# Minibinder design against a DUF1835 domain-containing protein

The target is a DUF1835 domain-containing protein from an Erysipelotrichia bacterium.

Target sequence: MLNIIFINQQAYKDTLVGKELLHLLDKSVLLNTEWGCFTDYFDDISLNIALDNMVYNINNLLHSKKFENIIIGWSFEDVELINQLISHLDSEDAQITIFNLTDTTIENVTNYELLNKEYHKEYYTLQSTGQLVKMSYVDTTDCSAFKSAHILSMIIQ

Starting binder: HPQADKFIEQLQNADAGDLAGVYDLMEEVKAFAEKDKDKLSKKEKEDLRAAILGATLAVIYHDKSDTEEARNLIILMYEVSLELAN

Structure prediction before any mutation:
Amino acid sequence: MLNIIFINQQAYKDTLVGKELLHLLDKSVLLNTEWGCFTDYFDDISLNIALDNMVYNINNLLHSKKFENIIIGWSFEDVELINQLISHLDSEDAQITIFNLTDTTIENVTNYELLNKEYHKEYYTLQSTGQLVKMSYVDTTDCSAFKSAHILSMIIQ
Amino acid sequence: HPQADKFIEQLQNADAGDLAGVYDLMEEVKAFAEKDKDKLSKKEKEDLRAAILGATLAVIYHDKSDTEEARNLIILMYEVSLELAN
């Protein structure tokens, strides 16, 4: 089964979760959105360039038919852009999962309710293309990347 | 399946602070899965895997110091969950 897995990263420590998950999932590949466009002049234009680059890269991986698990480290502030990105992917046969990693020790996060969710939850709220998207909130407070990746892998598999 | 139901109850009631106890239980579940998983329905496998996930979360959140014992238990729980998925 083909999986497209978005990890919504809120802190630098979260960037290691995708690397650990890469080792746990068979036939997997990792893309990080930070690799698509790196500039001090980030605005709507550079964001669109980064999104276009991510669409191109993900579709290339999908068309290769080599990978069963495509892991995307999502570093953009607007997680709702994932729905826009999905609408451009050749992913009709894929299961799509979004993991929101939460950590109650992060002082600059304004959505307290999301940070207090300690449990794996399955939510079906984002059906932008008629595709079912699973969204889970995972409490990573005091969790190593090893622990966090194991939680994510058990949910996926 | 009565044995699977028993393991689910044991996992749901497991003491996350008793890592050796959870480990011994998971070795029993592993042996059961290796021998009898093909006798379980899809739903019975899913229910057992859900119980393993719940116990894994309890162990993860209880182990504040990232002990080697907890790490080895997490690996065992993951491996058994994978066995039941295949």
């Amino acid at each position: 089964m083909l999986n497209i897995i978005f990890i919504n990263q809120q802190a630098y420590k979260d960037t290691l979760v995708g690397k650990e998950l890469l080792h746990l999932l068979d036939k997997s590949v990792l893309l990080n959105t930070e690799w698509g466009c790196f500039t001090d002049y980030f605005d709507d234009i550079s964001l669109n360039i980064a999104l276009d680059n991510m669409v191109y890269n993900i579709n290339n991986l999908l068309h290769s038919k080599k990978f069963e698990n495509i892991i995307i480290g999502w570093s953009f502030e607007d997680v709702e852009l994932i729905n826009q990105l999905i609408s451009h992917l050749d992913s009709e046969d894929a299961q799509i999962t979004i993991f929101n990693l939460t950590d109650t020790t992060i002082e600059n996060v304004t959505n307290y309710e999301l940070l207090n969710k300690e449990y794996h939850k399955e939510y079906y709220t984002l059906q932008s293309t008629g595709q079912l998207v699973k969204m889970s909130y995972v409490d990573t407070t005091d969790c190593s990347a090893f622990k966090s990746a194991h939680i994510l892998s058990m949910i996926i598999q | 399946h009565p044995q699977a139901d028993k393991f689910i109850e044991q996992l749901q009631n497991a003491d996350a602070g008793d890592l050796a106890g959870v480990y011994d239980l998971m070795e029993e579940v592993k042996a059961f899965a290796e021998k009898d998983k093909d006798k379980l329905s899809k739903k019975e496998k899913e229910d057992l895997r859900a119980a393993i996930l719940g116990a894994t979360l309890a162990v993860i959140y209880h182990d504040k110091s990232d002990t080697e014992e907890a790490r080895n238990l997490i690996i065992l729980m993951y491996e058994v969950s994978l066995e039941l998925a295949n």

All structures and binding outcomes described here are computed predictions, not measurements.

## Binder helices 3 and 4 and their connecting loop

Round 1 combines Ile60Trp and Ile75Val. Binder Ile60, in helix 3, packs against target Lys147 and Ile151 and makes a backbone hydrogen bond to that lysine; Ile75, in helix 4, contacts target Phe146. Predicted binding is much weaker than for the starting design. Trp60 extends to target Val138, Asp139 and Cys143, and Val75 adds target His150, but binder Asp63 and Asp66 lose their salt bridges to Lys147. The bulky indole may disturb the neighboring loop, although the two edits are not separated.

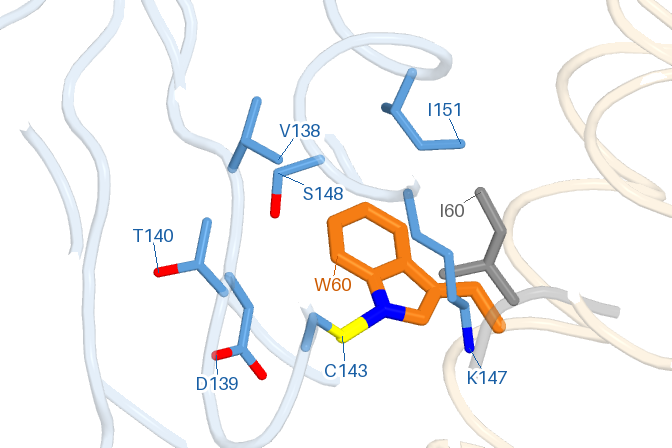
Ile60Trp near target Asp139, Cys143, Lys147 and Ile151, with the old side chain gray, the new one orange and target residues blue. Dashes in these pictures mark polar contacts in a single prediction; some don't hold up in repeat predictions, and the text doesn't count them.

Round 2 tests Leu82Phe, replacing a helix 4 leucine that rests against the target's terminal Gln157. The variant is predicted to bind more weakly than the working design, which is still the starting sequence. Phe82 retains the packing and adds a backbone hydrogen bond to Gln157, so the contacts do not explain the loss.

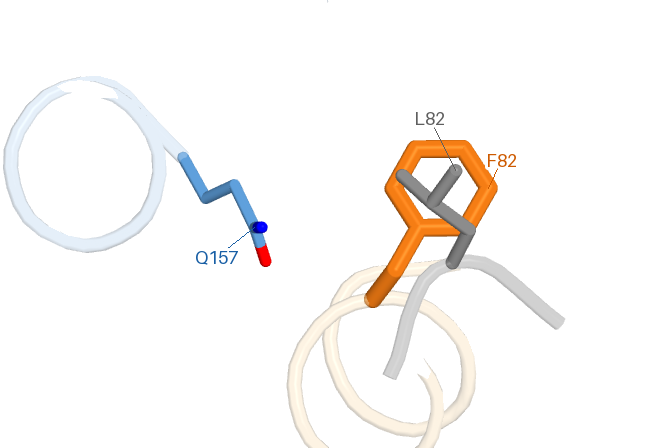
Leu82Phe beside target Gln157.

Round 3 makes Ile75Leu at the contact with target Phe146. The predicted outcome is a loss of affinity. Leu75 still meets the ring, while binder Ile60 loses its backbone hydrogen bond to target Lys147. Isoleucine's branch near the backbone may fit better here, since the two side chains are otherwise much alike.

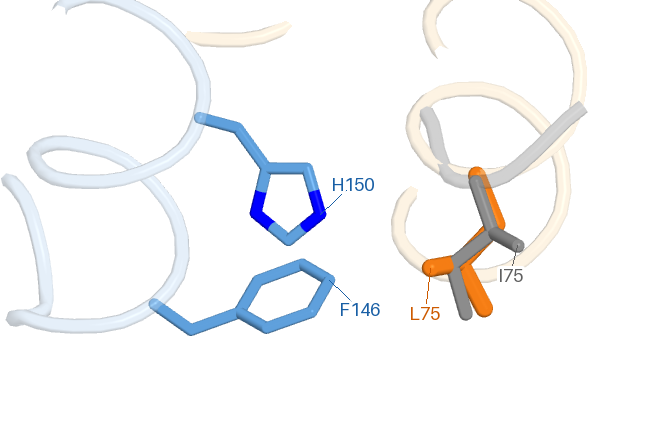
Ile75Leu with target Phe146 and His150.

Round 4 introduces Asp66Thr in the loop, where the aspartate forms a salt bridge with target Lys147. Binding would probably be severely compromised. Thr66 merely packs against the lysine, and the salt bridge from binder Asp63 also disappears. Negative charge at position 66 likely helps hold the loop against this positively charged residue.

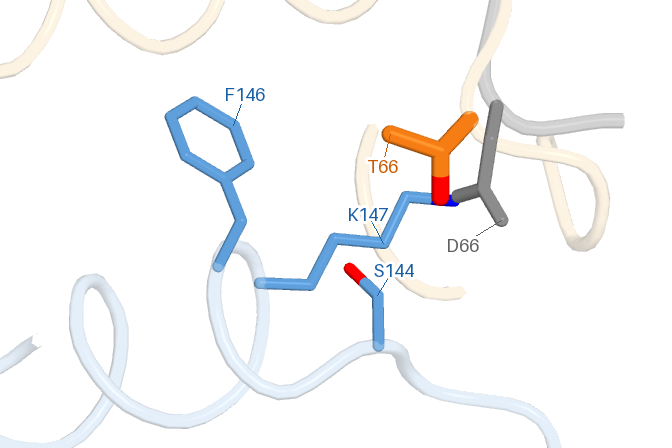
Asp66Thr near target Ser144, Phe146 and Lys147.

Round 5 combines Arg49Lys, Arg71Phe and Leu82Tyr. Binder Arg49, in helix 3, hydrogen-bonds to the backbone of target Gln157; in helix 4, Arg71 contacts target Phe146 and Leu82 contacts Gln157. Predicted binding is greatly weakened relative to the working design. No reliable bound arrangement emerges, so neither new contacts nor the responsible edit can be identified.

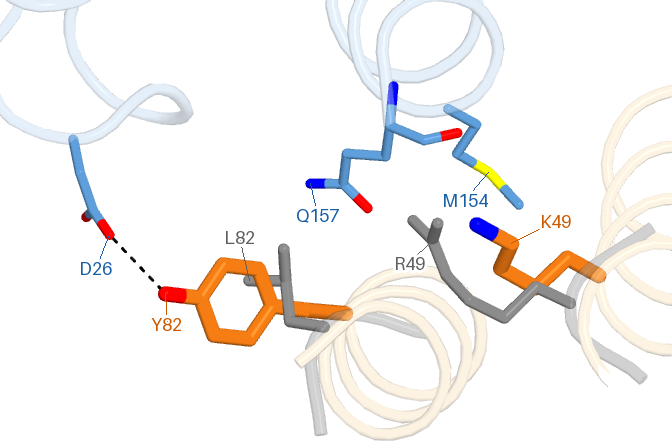
Leu82Tyr and Arg49Lys with target Asp26, Met154 and Gln157.

## The helix 3 face opposite target Ile151 and Met154

Round 6 tests Thr56Leu, where the binder's threonine lies against target Met154. The variant is predicted to be a stronger binder and becomes the working design. Leu56 contacts both Ile151 and Met154 of the target, and binder Ile52 now reaches Met154 too. A longer, nonpolar side chain probably covers this hydrophobic patch better, outweighing the loss of Ile60's backbone hydrogen bond.

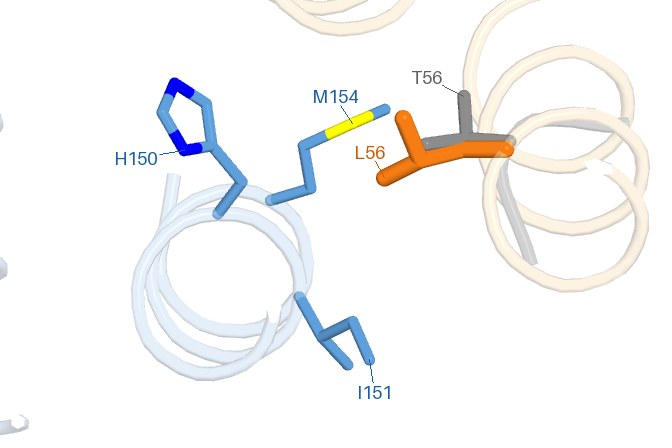
Thr56Leu opposite target His150, Ile151 and Met154.

Round 7 makes Leu53Ala, Ile60Thr and Lys64Glu. Binder Leu53 contacts target Met154, Ile60 contacts target Lys147 and Ile151, and Lys64, in the loop, grazes target Asp142. A large loss of affinity is predicted, and the binder cannot be placed with confidence. Shrinking two hydrophobic side chains and bringing an acid near Asp142 could each contribute.

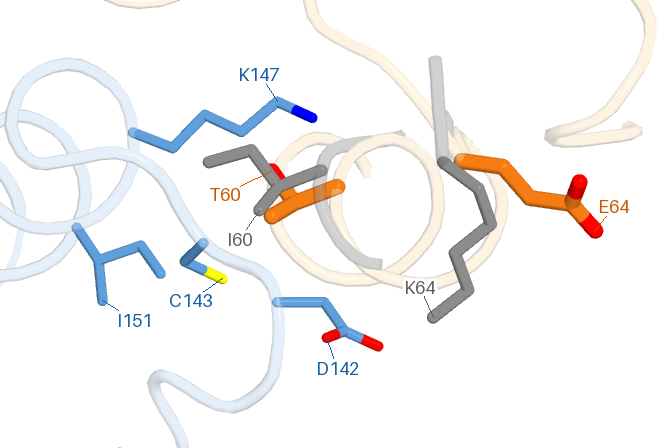
Ile60Thr and Lys64Glu laid onto the earlier design's pose, with target Asp142, Cys143, Lys147 and Ile151.

Round 8 pairs Leu56Thr with Ile75Thr, altering the binder's contacts with target Ile151 and Met154 and with target Phe146, respectively. Binding would probably be compromised. Thr56 no longer reaches Ile151, binder Ile52 leaves Met154, and Thr75 only brushes Phe146 and target His150. Undoing round 6 likely accounts for at least part of the loss.

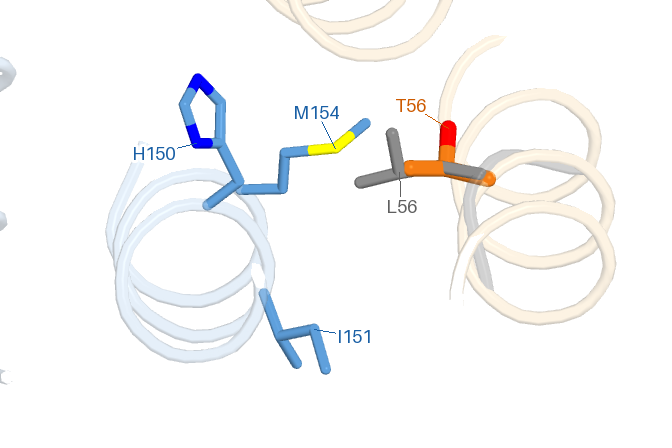
Leu56Thr opposite target His150, Ile151 and Met154.

Round 9 combines Ile52Ala and Leu56Ile. Both original residues touch target Met154, and Leu56 also touches target Ile151. Predicted binding is weakened relative to the working design. The binder shifts: Ala52 has no stable contact, Ile56 retains only Met154, and the Asp66 salt bridge to target Lys147 breaks. The pair suggests that reach and shape matter here as well as hydrophobicity.

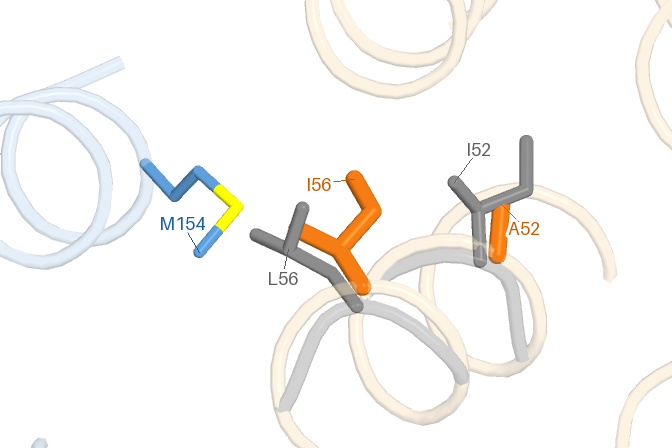
Leu56Ile and Ile52Ala near target Met154, with the old binder laid onto the new pose.

Round 10 introduces Leu56Ala and Ile74Tyr. Leu56 spans target Ile151 and Met154, while Ile74, in helix 4, sits against target Phe146, Lys147 and His150. This variant is expected to bind more weakly. Ala56 loses Ile151, and Tyr74 gives up Phe146 and Lys147, lying against His150 and Met154 instead. Either change could be responsible, as both vacate contacts along the same target helix.

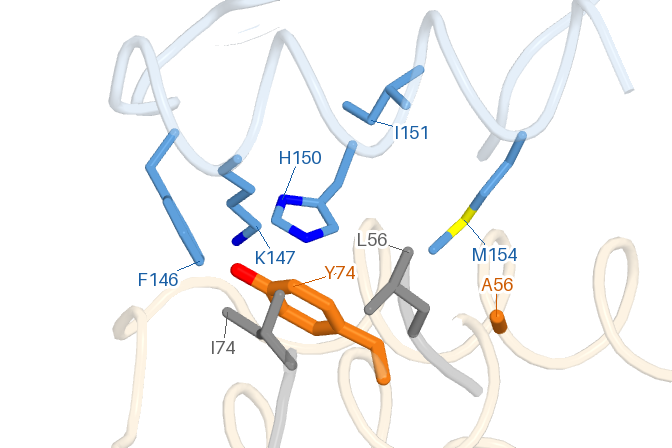
Ile74Tyr and Leu56Ala with target Phe146, Lys147, His150, Ile151 and Met154.

## The flanks of the target helix, from Phe146 to Gln157

Round 11 pairs Asp63Glu with Tyr78Trp. Binder Asp63, in the loop, holds target Lys147 through packing, a salt bridge and a backbone hydrogen bond. Tyr78, in helix 4, packs against target Leu24, His150, Ser153 and Met154 and hydrogen-bonds to Ser153, Gln157 and the Leu24 backbone. The prediction is a large loss of affinity. Glu63 keeps only the backbone bond, and Trp78 loses Leu24 and all three hydrogen bonds. Packing by the larger ring apparently cannot replace the polar contacts lost at the two sites.

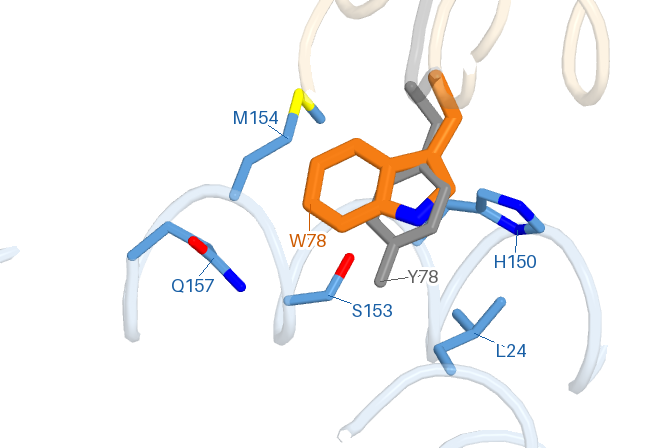
Tyr78Trp among target Leu24, His150, Ser153, Met154 and Gln157.

Round 12 tests Ile60Phe alone, at the contact with target Lys147 and Ile151. Binding would probably be badly compromised, and no dependable pose is found. Together with round 1, this suggests that the site accommodates an aromatic ring poorly.

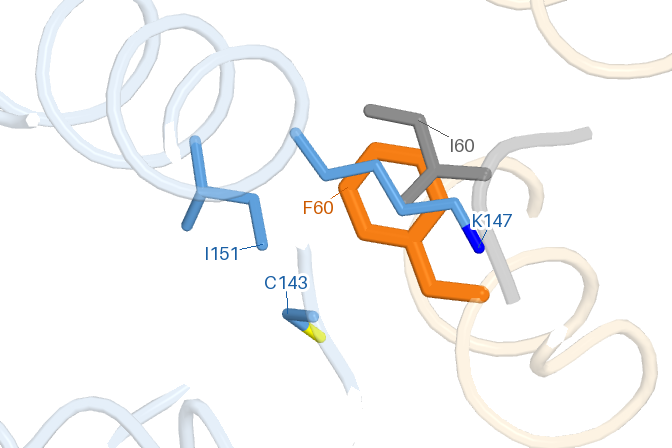
Ile60Phe beside target Cys143, Lys147 and Ile151.

Round 13 combines Asp66Glu, Ala70Gln and Leu82Val. Binder Asp66 pairs with target Lys147, Ala70 in helix 4 has no stable contact, and Leu82 rests on target Gln157. Predicted binding improves, and all three edits enter the working design. Glu66 trades the salt bridge for packing on Lys147 and a hydrogen bond to target Ser144, while Gln70 hydrogen-bonds to Lys147. Val82 scarcely reaches Gln157, and binder Lys64 settles against target Asp142. A wider polar network that retains the negative charge may explain the gain, though no edit is isolated.

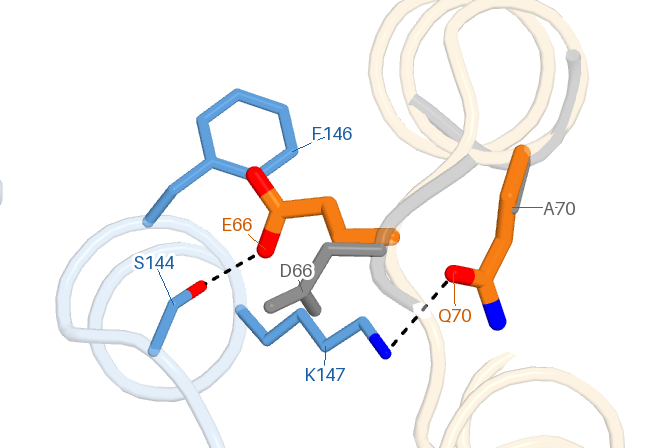
Asp66Glu and Ala70Gln near target Ser144, Phe146 and Lys147.

Round 14 makes Ile60Glu, Arg71Ile and Tyr78Leu. Ile60 contacts target Lys147 and Ile151, Arg71 contacts target Phe146, and Tyr78 links target Leu24 with the stretch from His150 to Gln157. The variant is predicted to be a far weaker binder, with no well-defined complex. Placing a charge against Ile151 and removing the tyrosine's hydrogen bonds are both plausible causes.

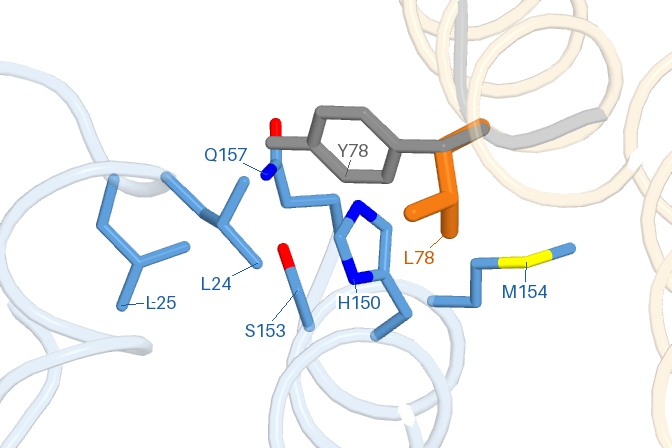
Tyr78Leu laid onto the earlier design's pose, with target Leu24, His150, Ser153, Met154 and Gln157.

Round 15 introduces Leu57Phe, Lys64Val and Ala85Ser. Binder Leu57, in helix 3, touches target Tyr119 and Ile151; Lys64 touches target Asp142; and Ala85, in helix 4, has no stable contact. Affinity is predicted to fall. Phe57 adds target Glu118, Val64 stays against Asp142 and Ser85 skims target Gln157, but binder Asp63 loses its backbone hydrogen bond to target Lys147. A disturbed loop is one possible cause, though the contacts give no clear answer.

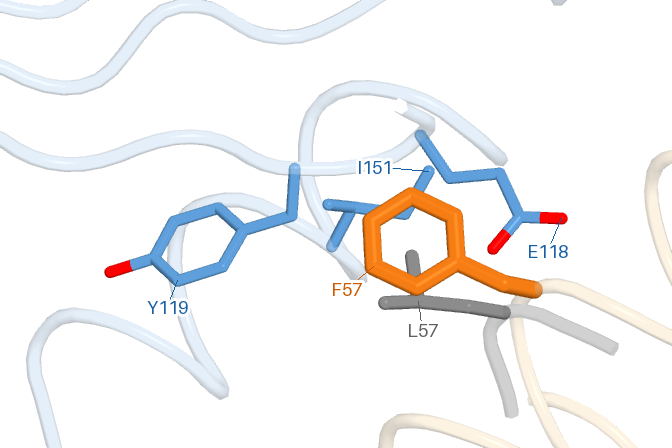
Leu57Phe with target Glu118, Tyr119 and Ile151.

Round 16 tests Arg71Ser, where the arginine lies against target Phe146. Binding would probably be weakened. Ser71 still touches the ring, and binder Glu66 even gains a salt bridge to target Lys147. The contacts alone do not explain the result, but arginine's long side chain may cover the ring more fully.

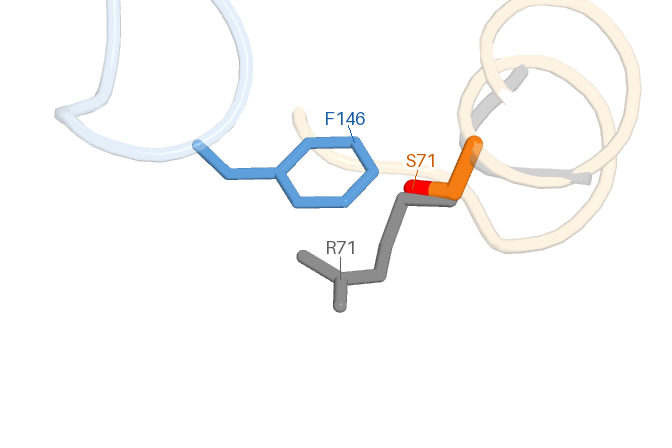
Arg71Ser beside target Phe146.

Round 17 pairs Lys64Pro with Tyr78Arg. Lys64 rests on target Asp142, while Tyr78 contacts target Leu24, His150, Ser153, Met154 and Gln157. Predicted binding improves relative to the working design, and both edits are kept. Pro64 retains Asp142 and adds a backbone hydrogen bond to target Lys147. Arg78 gives up Ser153 but preserves the other packing and the hydrogen bonds to Gln157 and the Leu24 backbone. Proline may stiffen the loop while arginine takes over most of tyrosine's role; their separate contributions are unknown.

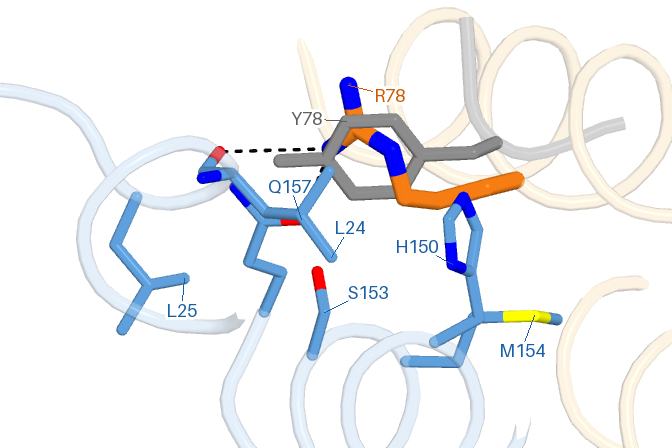
Tyr78Arg among target Leu24, His150, Ser153, Met154 and Gln157.

## The complete interface

The best design overall comes from round 17 and carries Thr56Leu, Lys64Pro, Asp66Glu, Ala70Gln, Tyr78Arg and Leu82Val. It is predicted to bind far better than the starting design, with a confidently modelled interface.

Final binder: HPQADKFIEQLQNADAGDLAGVYDLMEEVKAFAEKDKDKLSKKEKEDLRAAILGALLAVIYHDPSETEEQRNLIILMREVSVELAN

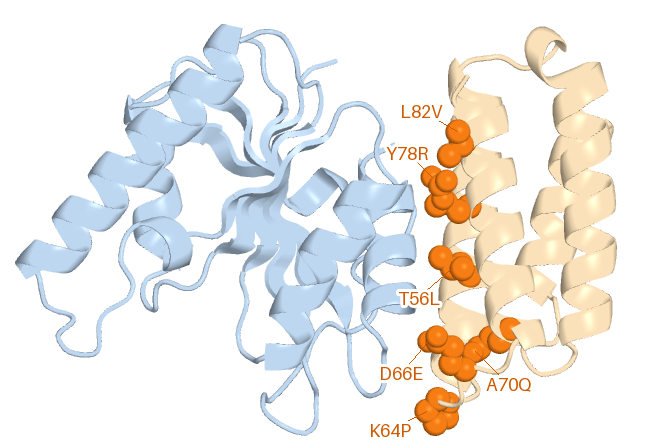
The final complex, with the target pale blue, the binder pale orange and side chains that differ from the start as orange spheres.

The predictions favor aliphatic side chains from binder helix 3 over target Ile151 and Met154: Ile52, Leu53, Leu56, Leu57 and Ile60. Leucine at 56 is the only edit shown to help on its own. In helix 4, they favor keeping Arg71, Ile74 and Ile75 against target Phe146.

Around target Lys147, the favored arrangement is an acid at binder position 66, supported by hydrogen bonds from Gln70 and the loop backbone at Pro64 and Ser65. Position 78 appears to need a side chain that both packs and donates hydrogen bonds to target Gln157 and the Leu24 backbone, as tyrosine and arginine do. Binder Arg49 and Tyr61 secure the edges through the backbones of target Gln157 and Asp139.

The predictions argue against aromatic rings at binder positions 60 and 82, removing the charge at 66, and shortening the side chains at 56 or 71. Extra contacts alone are a poor guide, since several variants that gain them are predicted to bind less well.